# Antibody Fv substitutions against cytochrome c from a Verrucomicrobiota bacterium

Target sequence: MMLRWQVTESVLLMALILGSCSKPREDSASTAGEPTTHAGETIFQTRCFVCHGREGQGNGPASTGLGAPVRDLTSPSWQDSASDETIRSVIRNGAQAVGGSAAMTPNRDLSDGQVESLVRYIRTLRRR

Starting heavy (HC) and light (LC) chains, each numbered sequentially: VH: DVQLQESGPGLVKPSQSLSLTCSVTGYSISGNKPWNWIRQFPGNKLEWMGYIFSGGIIVYNPSLKNRVSITRDTSKNQFFLKLNSVTAEDTARYYCTRMGPGDDYWGQGTLVTVSA VL: DIVMTQSQKFMSTSVGDRVSITCKASQNVKKFVAWYQQKPGQSPKLLIYSASRRYTGVPDRFTGSGSGTDFTLTINNMKSEDLADYFCQQYRYVPYTFGAGTKLELK

Predicted structure:
């Protein structure tokens, strides 16, 4: 591959293009300058819904048979008592890390921005 | 780039079991995303059959629950469909997919014919 | 199970037309509806999710609308490449269910 030259700019452009080690991110990530509830909604609706349900009520299709009840994320008392940091930690590390169920496994593949976007989306689930 | 490809026998006799493999490249099936089986009947009707999710969590279409089994081998990055006691009504094109809001990855589908 | 009804199985149209394909859910599915396009010999392709969100790469001429039980996929300025089957799908409740499809044909 040529690519350099002409000189310094070609080299820098080549270096940036060599970011081929990183796959293109989610198809629609092109507009996100800061985490939004849309990115968090997409993450929630592709993975968290299995147990938490589409609306976060803890009634997802796999919520029965886990050995412990799934958290109702819509509960005002839980929303008001749970800190953002606790929610971030449970998302990254799973619930067992804070004394919860091992059935909620870690999401260490999510970037900090994705985790923050997911926290923002979870806050929108609060009833009333 | 995520790619899925179905494989398995194209012809199955009635009362036997249909077994299919989905081979996935470009993403680990052990991650926190559901991996689905969907079939399309003659006449184009689509039916969601179920998915397998992180930790081996499985959700089936209730209409198939007594006949369907979805499993995986994360070391090979493959997940599987088994459908027992097949009849001619199970003749369809079978797709494996990672589908969802903002997710659209499908195999090409494989035709399975159930015939004596 | 939630039944997704596409009342028109076939629709005749012309290039340049505005086409509206309807889908009715037997129960309230809120915004948890997707639309898929399928051309002969191909797997389905996602066009719309969350009732109105275009998937990446989908042309602006495709728009989705509706909430609750009544949903519409609209194609503005119909092109020959848009000749396909179109399916609505609800994903609020298991089992996820599809409409029977609407085939667009040229007049």
């Amino acid at each position: 591959m040529m690519l350099r030259w002409q000189v310094t700019e070609s080299v820098l452009l080549m270096a940036l293009i060599l970011g081929s080690c990183s796959k293109p991110r989610e198809d629609s990530a092109s507009t996100a300058g800061e985490p939004t509830t849309h990115a968090g909604e997409t993450i929630f609706q592709t993975r968290c819904f299995v147990c938490h349900g589409r609306e976060g009520q803890g009634n997802g299709p796999a919520s029965t048979g886990l050995g412990a009840p799934v958290r109702d994320l819509t509960s005002p008392s839980w929303q008001d008592s749970a800190s953002d940091e606790t929610i971030r930690s449970v998302i990254r590390n799973g619930a067992q890390a804070v004394g919860g169920s091992a059935a909620m496994t870690p999401n260490r593949d999510l970037s900090d921005g994705q985790v923050e976007s997911l926290v923002r989306y979870i806050r929108t689930l609060r009833r009333r | 780039d995520v790619q899925l490809q179905e494989s398995g026998p194209g012809l199955v006799k009635p009362s036997q079991s249909l077994s299919l493999t989905c081979s996935v490249t470009g993403y680990s099936i052990s991650g926190n995303k559901p991996w689905n089986w969907i079939r399309q009947f003659p006449g184009n009707k689509l039916e969601w059959m179920g998915y397998i999710f992180s930790g081996g969590i499985i959700v089936y279409n209730p209409s198939l629950k007594n006949r369907v089994s979805i499993t995986r081998d994360t070391s090979k990055n493959q997940f599987f469909l088994k459908l027992n006691s097949v009849t001619a009504e199970d003749t369809a094109r079978y797709y494996c997919t990672r589908m969802g809001p903002g997710d659209d990855y499908w195999g090409q589908g494989t035709l399975v014919t159930v015939s004596a | 199970d939630i039944v997704m009804t596409q009342s028109q199985k076939f629709m005749s149209t012309s290039v340049g037309d505005r086409v509206s394909i309807t889908c009715k859910a037997s129960q309230n599915v809120k915004k948890f509806v997707a639309w898929y396009q399928q051309k002969p010999g191909q797997s389905p392709k996602l066009l719309i999710y969350s009732a109105s969100r275009r998937y990446t790469g989908v042309p602006d001429r495709f728009t989705g609308s509706g909430s609750g039980t009544d949903f519409t996929l609209t194609i503005n300025n119909m092109k020959s490449e848009d000749l396909a089957d179109y399916f609505c799908q609800q994903y609020r409740y298991v089992p996820y269910t599809f409409g029977a499809g609407t085939k667009l044909e040229l007049k």

All structures and binding outcomes here are computed predictions, not measurements.

## Mutant 1

How does the starting design respond to HC Asn32Gly, Ile57Val and Val59Gly with LC Lys31Tyr?

Result: Predicted binding is greatly reduced, so the starting design remains the template. Originally, HC Asn32 lies against target Arg47 and hydrogen-bonds to Asn107, HC Ile57 and Val59 touch nonpolar target residues, and LC Lys31 forms a salt bridge with target Glu41. The mutant cannot be placed reliably, so its contacts are unknown and no single substitution can be blamed.

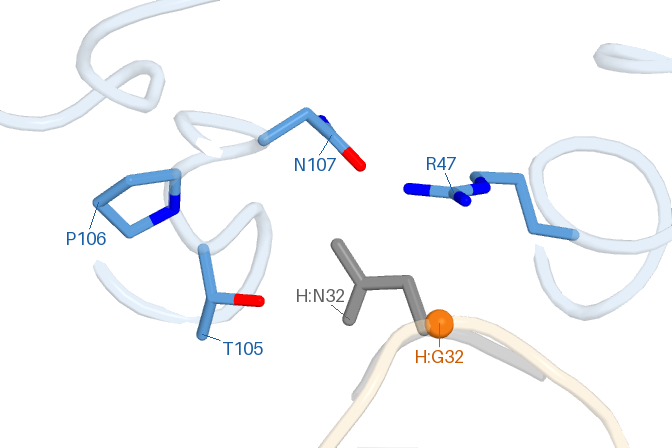
HC Asn32Gly, overlaid on the earlier pose near target Arg47 and Asn107, with the old side chain gray, the new orange and target residues blue. In every panel, a dashed line is a polar contact in that particular model; the description keeps to bonds found in a majority of the models.

## Mutant 2

What does HC Lys33Tyr, in CDR-H1, do?

Result: Predicted affinity rises, and this mutant becomes the template. Lys33 holds a positive charge near the equally positive target Arg47, whereas tyrosine rests against Thr46 and Arg47 and hydrogen-bonds to the arginine. The gain probably comes from exchanging repulsion for a neutral, polar ring.

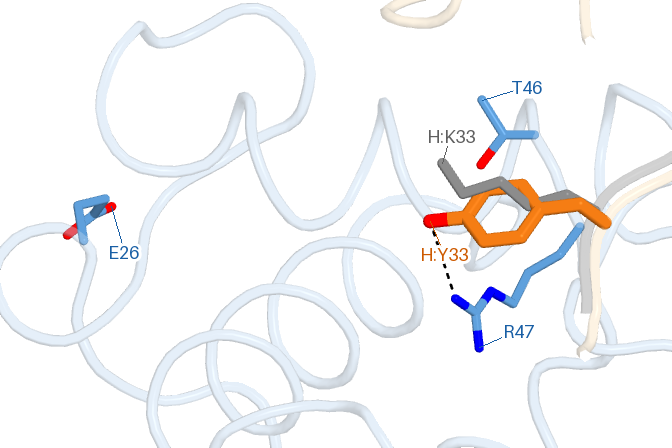
HC Lys33Tyr beside target Thr46 and Arg47.

## Mutant 3

How does HC Asn32Lys, one position earlier, fare?

Result: Predicted binding is essentially unchanged, and the template stays. Like asparagine, lysine touches target Arg47 and hydrogen-bonds to the Thr105–Asn107 loop. Hydrogen bonds to Arg47 from this position's backbone and from HC Tyr33 disappear, with little apparent net cost.

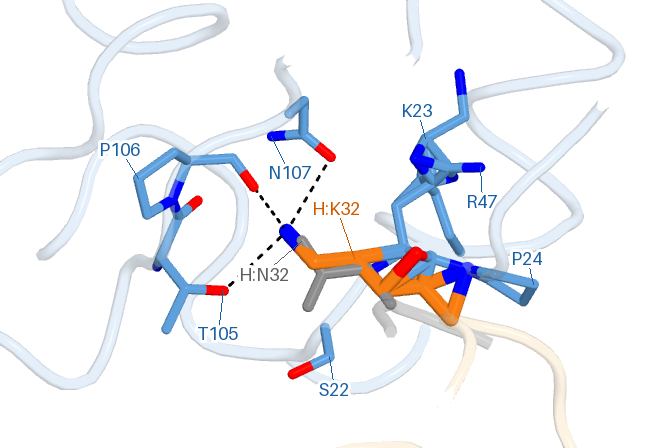
HC Asn32Lys with target Arg47, Thr105, Pro106 and Asn107.

## Mutant 4

What if HC Asn32Lys is paired with LC Tyr91Asp in CDR-L3?

Result: The pair ranks higher, and both substitutions enter the template. The Fv repositions, with HC Lys32 bonding to target Arg47 and Thr105. LC Asp91 keeps tyrosine's backbone hydrogen bond to target Arg54 and adds a salt bridge. Since Asn32Lys alone is neutral, Tyr91Asp seems to supply the gain, alone or in combination. The cause could be either the new charge or the removal of a bulky ring.

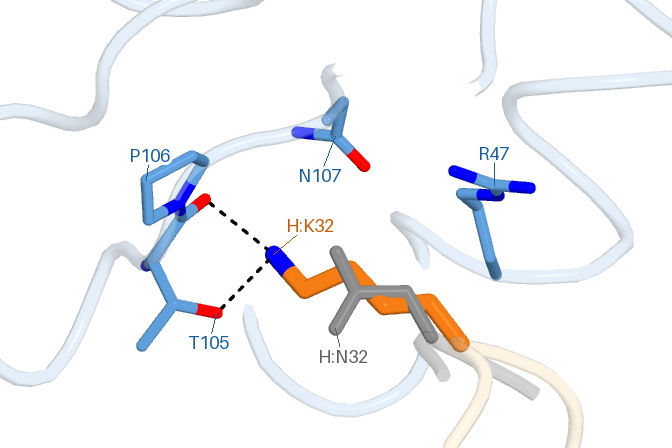
HC Asn32Lys near target Arg47 and the Thr105–Asn107 loop.

## Mutant 5

What follows from HC Phe53Ile in CDR-H2?

Result: Predicted affinity is lower, and the substitution is dropped. Phenylalanine spans target Arg47 and Val50, while isoleucine reaches only Val50. The Fv settles differently and picks up contacts elsewhere, but these apparently cannot replace the broad aromatic surface.

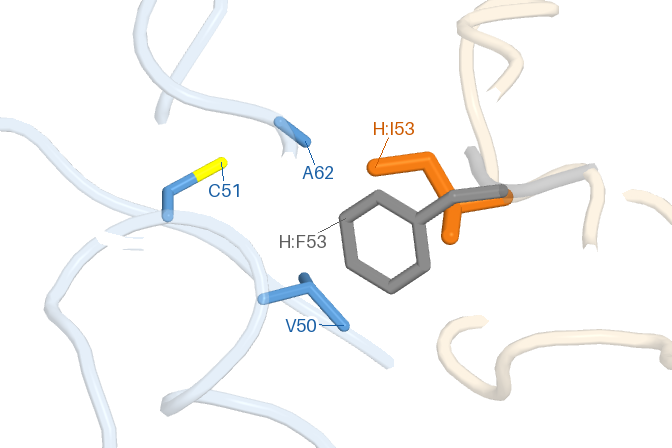
HC Phe53Ile near target Val50, Cys51 and Ala62, with the old binder overlaid on the new pose.

## Mutant 6

How does HC Tyr51Phe, also in CDR-H2, compare with the template?

Result: It is superior by the score and is carried forward. Tyrosine contacts target Val50, and phenylalanine contacts both Phe49 and Val50. A hydroxyl is costly to bury without a hydrogen-bond partner, so the plain ring probably suits this hydrophobic patch better.

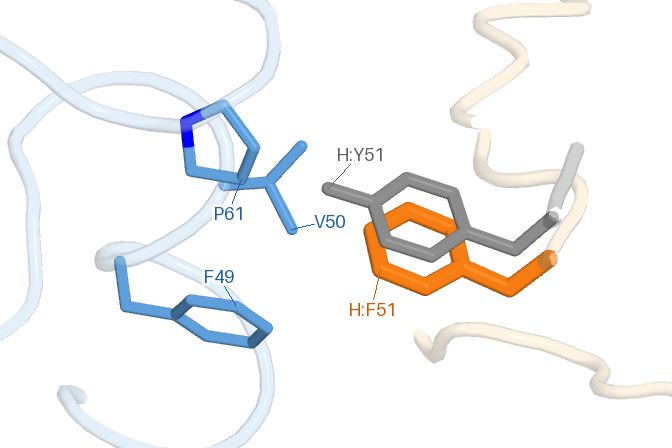
HC Tyr51Phe with target Phe49, Val50 and Pro61.

## Mutant 7

What is the effect of HC Val59Tyr together with LC Lys30Phe?

Result: Predicted affinity falls sharply, and neither is kept. HC Tyr59 meets target Pro61 as valine does, but LC Phe30 only grazes target Glu55, where lysine forms a salt bridge. The Fv also moves, and HC Lys32 loses its bond to the target Pro106 backbone. The missing charge pair is a plausible cause, though the extra bulk at HC 59 may contribute.

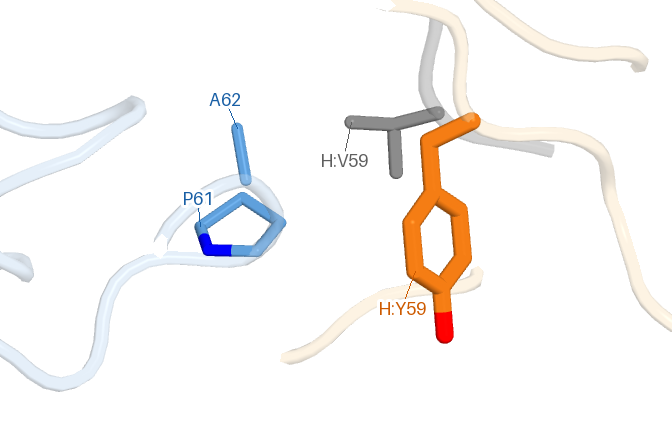
HC Val59Tyr beside target Pro61 and Ala62.

## Mutant 8

Where does a mutant with HC Pro34Glu, Phe53Val and Asp103Tyr plus LC Lys30Glu rank?

Result: It ranks far lower, leaving the template in place. HC Glu34 puts a charge against hydrophobic target Val50, where proline touches Phe49. HC Val53 gives up Arg47 and scarcely reaches Val50, and HC Tyr103 loses aspartate's faint contact with Thr46. LC Glu30 replaces the salt bridge to target Glu55 with neighbouring negative charges. Several changes look unfavorable, but their shares cannot be separated.

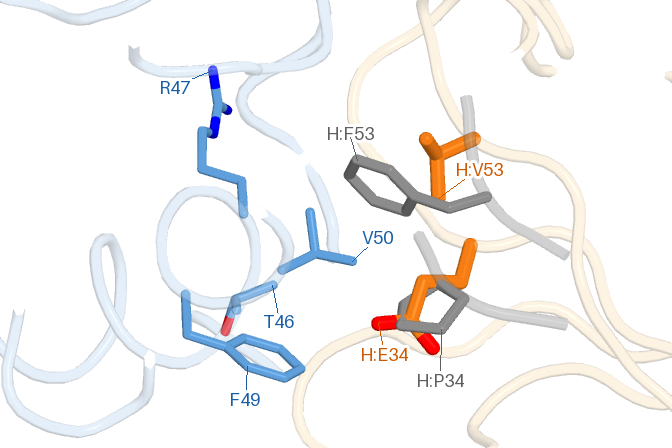
HC Phe53Val and Pro34Glu with target Thr46, Arg47, Phe49 and Val50.

## Mutant 9

What happens with HC Phe53Tyr, Ile57Gly and Val59Tyr plus LC Phe32Tyr?

Result: The mutant is markedly inferior by the score and is set aside. In an altered pose, HC Tyr53 trades packing against target Arg47 for a hydrogen bond to its backbone. HC Tyr59 adds contact with target Ala62, and LC Tyr32 bonds to the Arg54 backbone and reaches Glu55. HC Gly57 loses isoleucine's light contacts. With so much gained, the contacts do not readily explain the drop. Val59Tyr also appears in mutant 7, making it a suspect but no more.

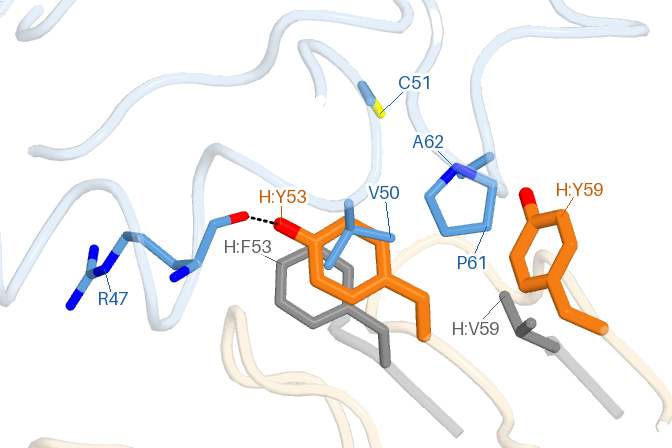
HC Phe53Tyr and Val59Tyr near target Arg47, Val50, Pro61 and Ala62.

## Mutant 10

How do HC Ile57Val and LC Phe32Gln, Tyr49His and Tyr96Leu perform together?

Result: Predicted binding is strongly reduced, so none is retained. HC Val57 still brushes target Val50 and Ala62, and LC Gln32 still meets Arg54. LC His49, in the framework, loses a slight contact with target His38, and LC Leu96 loses those with Phe49, Arg54 and Pro61. The Fv shifts, breaking the salt bridge from LC Lys31 to target Glu41. The aromatic rings may collectively help seat the light chain.

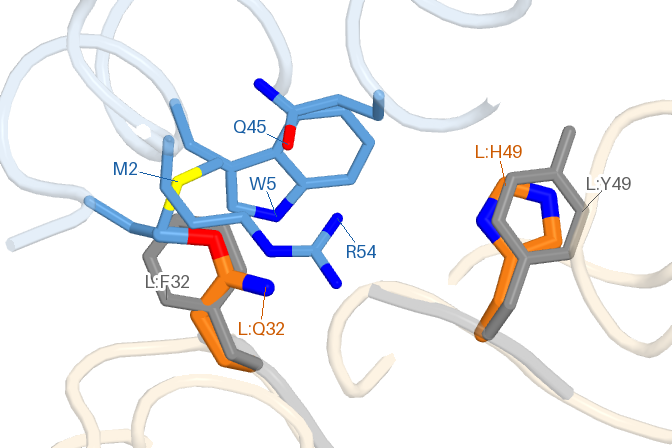
LC Phe32Gln and Tyr49His with target Gln45 and Arg54, the old binder overlaid on the new pose.

## Mutant 11

What does LC Phe32Val, in CDR-L1, do by itself?

Result: Predicted affinity falls, and the template keeps phenylalanine. Valine still touches target Arg54, but the Fv moves and LC Lys31 parts from target Glu41. A small branched side chain probably supports the arginine less well than a flat ring does.

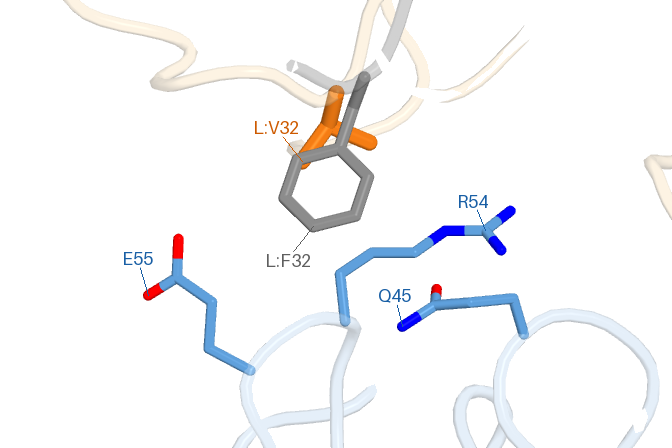
LC Phe32Val near target Gln45, Arg54 and Glu55.

## Mutant 12

How does the design respond to LC Asp91Pro?

Result: Predicted binding is about the same, and Asp91 stays. Proline preserves the backbone hydrogen bond to target Arg54 but cannot form the salt bridge. As the pose adjusts, the pairing of LC Lys31 with target Glu41 also goes. Neither charge pair appears essential, so losing the latter is unlikely to explain mutant 11 by itself.

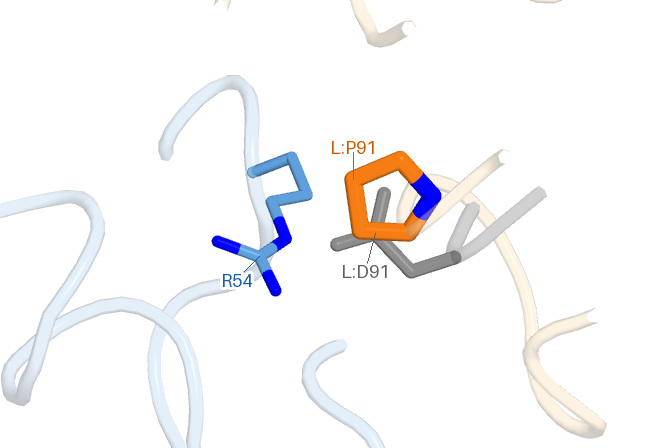
LC Asp91Pro beside target Arg54.

## Mutant 13

And what of LC Asp91Gly?

Result: This mutant ranks level with the template, which is retained. Despite some repositioning, the backbone hydrogen bond to target Arg54 persists with no side chain at all. The gain in mutant 4 may therefore owe more to removing tyrosine than to adding a charge.

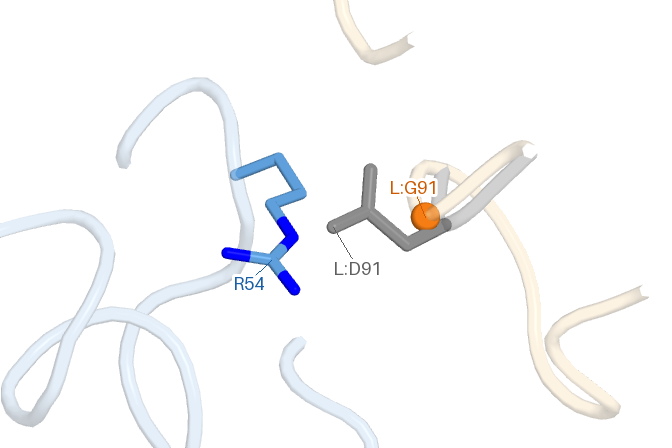
LC Asp91Gly beside target Arg54.

## Mutant 14

What does HC Pro34Tyr bring to CDR-H1?

Result: Predicted affinity is much lower, and proline stays. Proline touches only target Phe49, while tyrosine contacts Thr46, Arg47, Phe49 and Val50 and bonds to the Thr46 backbone. These richer contacts do not explain the outcome. The Fv is displaced, so perhaps the ring crowds the site, or the loop depends on proline's rigidity.

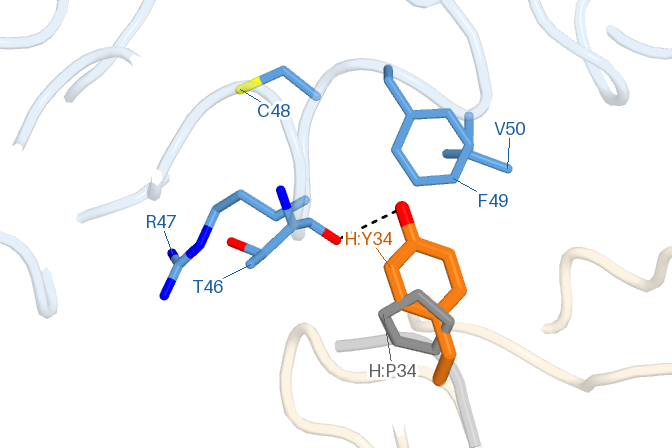
HC Pro34Tyr with target Thr46, Arg47, Phe49 and Val50.

## Mutant 15

How does HC Pro101Gly, in CDR-H3, fare?

Result: Predicted binding barely changes, and the template stands. Proline's contact with target Gln45 gives way to glancing ones with Thr42, Gln45, Thr46 and Arg54. Meanwhile HC Tyr33 engages target Arg47 as HC Phe53 releases it, so gains and losses may cancel.

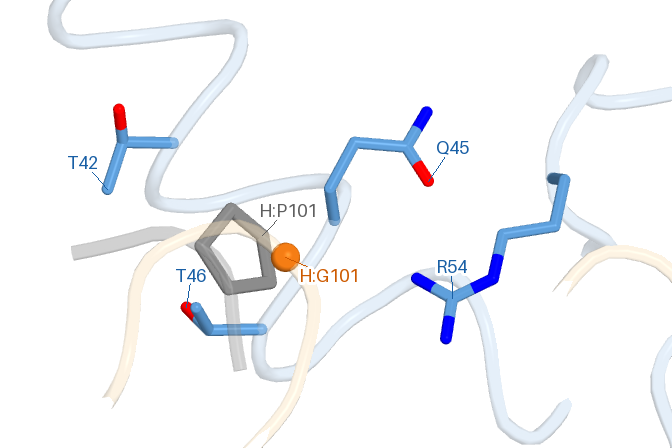
HC Pro101Gly near target Thr42, Gln45, Thr46 and Arg54.

## Mutant 16

What comes of combining LC Arg53Ser with LC Asp91Glu?

Result: Predicted affinity holds steady, and neither substitution is adopted. In CDR-L2, serine only skims target His38, which arginine lies against. LC Glu91 keeps the backbone bond to target Arg54 but, despite its charge, forms no salt bridge. Both lost interactions appear dispensable here.

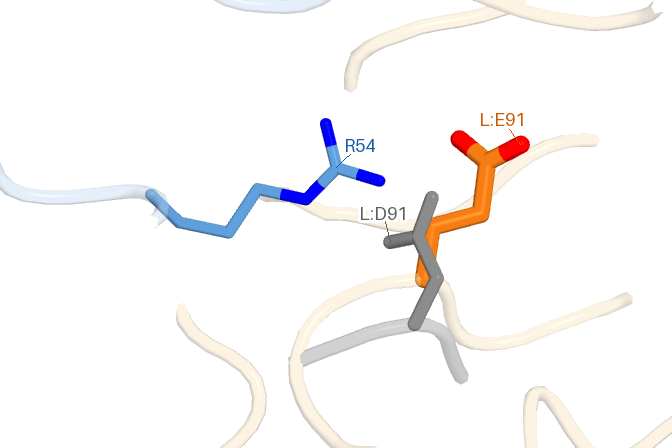
LC Asp91Glu beside target Arg54.

## Mutant 17

What is the outcome of HC Ile58Thr, Gly100Phe, Pro101Gly and Gly102Ile?

Result: Predicted binding is improved, and the whole set enters the template. The original glycines have no lasting contact with the target. Now HC Phe100 lies against target Phe49, and HC Ile102 meets Thr42 and makes a backbone hydrogen bond to Thr46. Gly101 only grazes the target, and position 58 stays out of contact. As the Fv resettles, HC Pro34 moves from target Phe49 to Val50. Pro101Gly alone is neutral, so the new hydrophobic side chains are the likeliest contributors, though neither is tested separately.

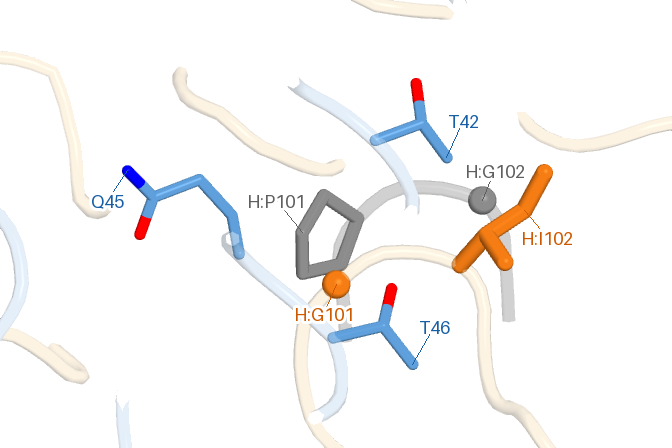
HC Pro101Gly and Gly102Ile with target Thr42, Gln45 and Thr46.

## The final design

Mutant 17 is the best design overall, ranking far higher than the start, with a confidently predicted interface. It carries HC Asn32Lys, Lys33Tyr, Tyr51Phe, Ile58Thr, Gly100Phe, Pro101Gly and Gly102Ile, plus LC Tyr91Asp.

Final sequences: VH: DVQLQESGPGLVKPSQSLSLTCSVTGYSISGKYPWNWIRQFPGNKLEWMGFIFSGGITVYNPSLKNRVSITRDTSKNQFFLKLNSVTAEDTARYYCTRMFGIDDYWGQGTLVTVSA VL: DIVMTQSQKFMSTSVGDRVSITCKASQNVKKFVAWYQQKPGQSPKLLIYSASRRYTGVPDRFTGSGSGTDFTLTINNMKSEDLADYFCQQDRYVPYTFGAGTKLELK

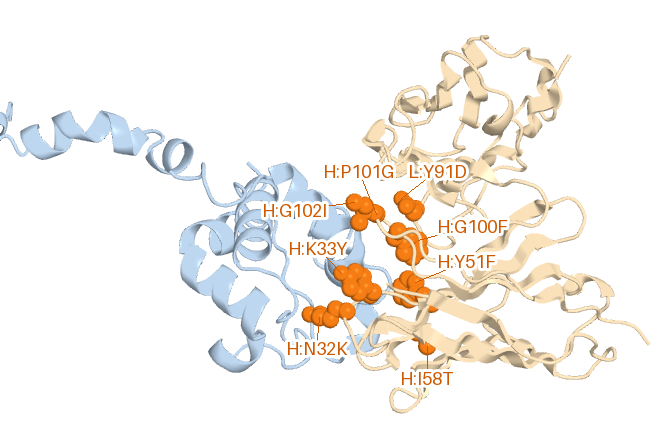
The final complex, with the target pale blue, the binder pale orange and side chains that differ from the start as orange spheres.

## What this target wants from a binder

The predictions favor a hydrophobic heavy-chain surface over target Phe49, Val50 and Cys51, with phenylalanine at HC 51 and 53 and compact proline at HC 34. HC Phe100 and Ile102, gained as part of a group, extend this surface across Phe49 and toward Thr42. HC Ile57 and Val59 cover the region around target Pro61, Ala62 and Leu66. Beside target Arg47, tyrosine is preferred to lysine at HC 33, while either asparagine or lysine at HC 32 can bond to the Thr105 loop.

On the light chain, the predictions favor phenylalanine at LC 32 against target Arg54. LC 91 bonds to that arginine through its backbone and tolerates several side chains smaller than tyrosine. LC Lys30 and Arg92 complement target Glu55, and LC Lys31 pairs with Glu41, though that bridge seems expendable.

The substitutions to avoid are tyrosine at HC 34 and smaller aliphatic residues in place of HC Phe53 or LC Phe32. Tyrosine at HC 59 and loss of the positive charge at LC 30 are also suspect, although both are seen only alongside other changes. Extra contacts alone do not guarantee higher predicted affinity.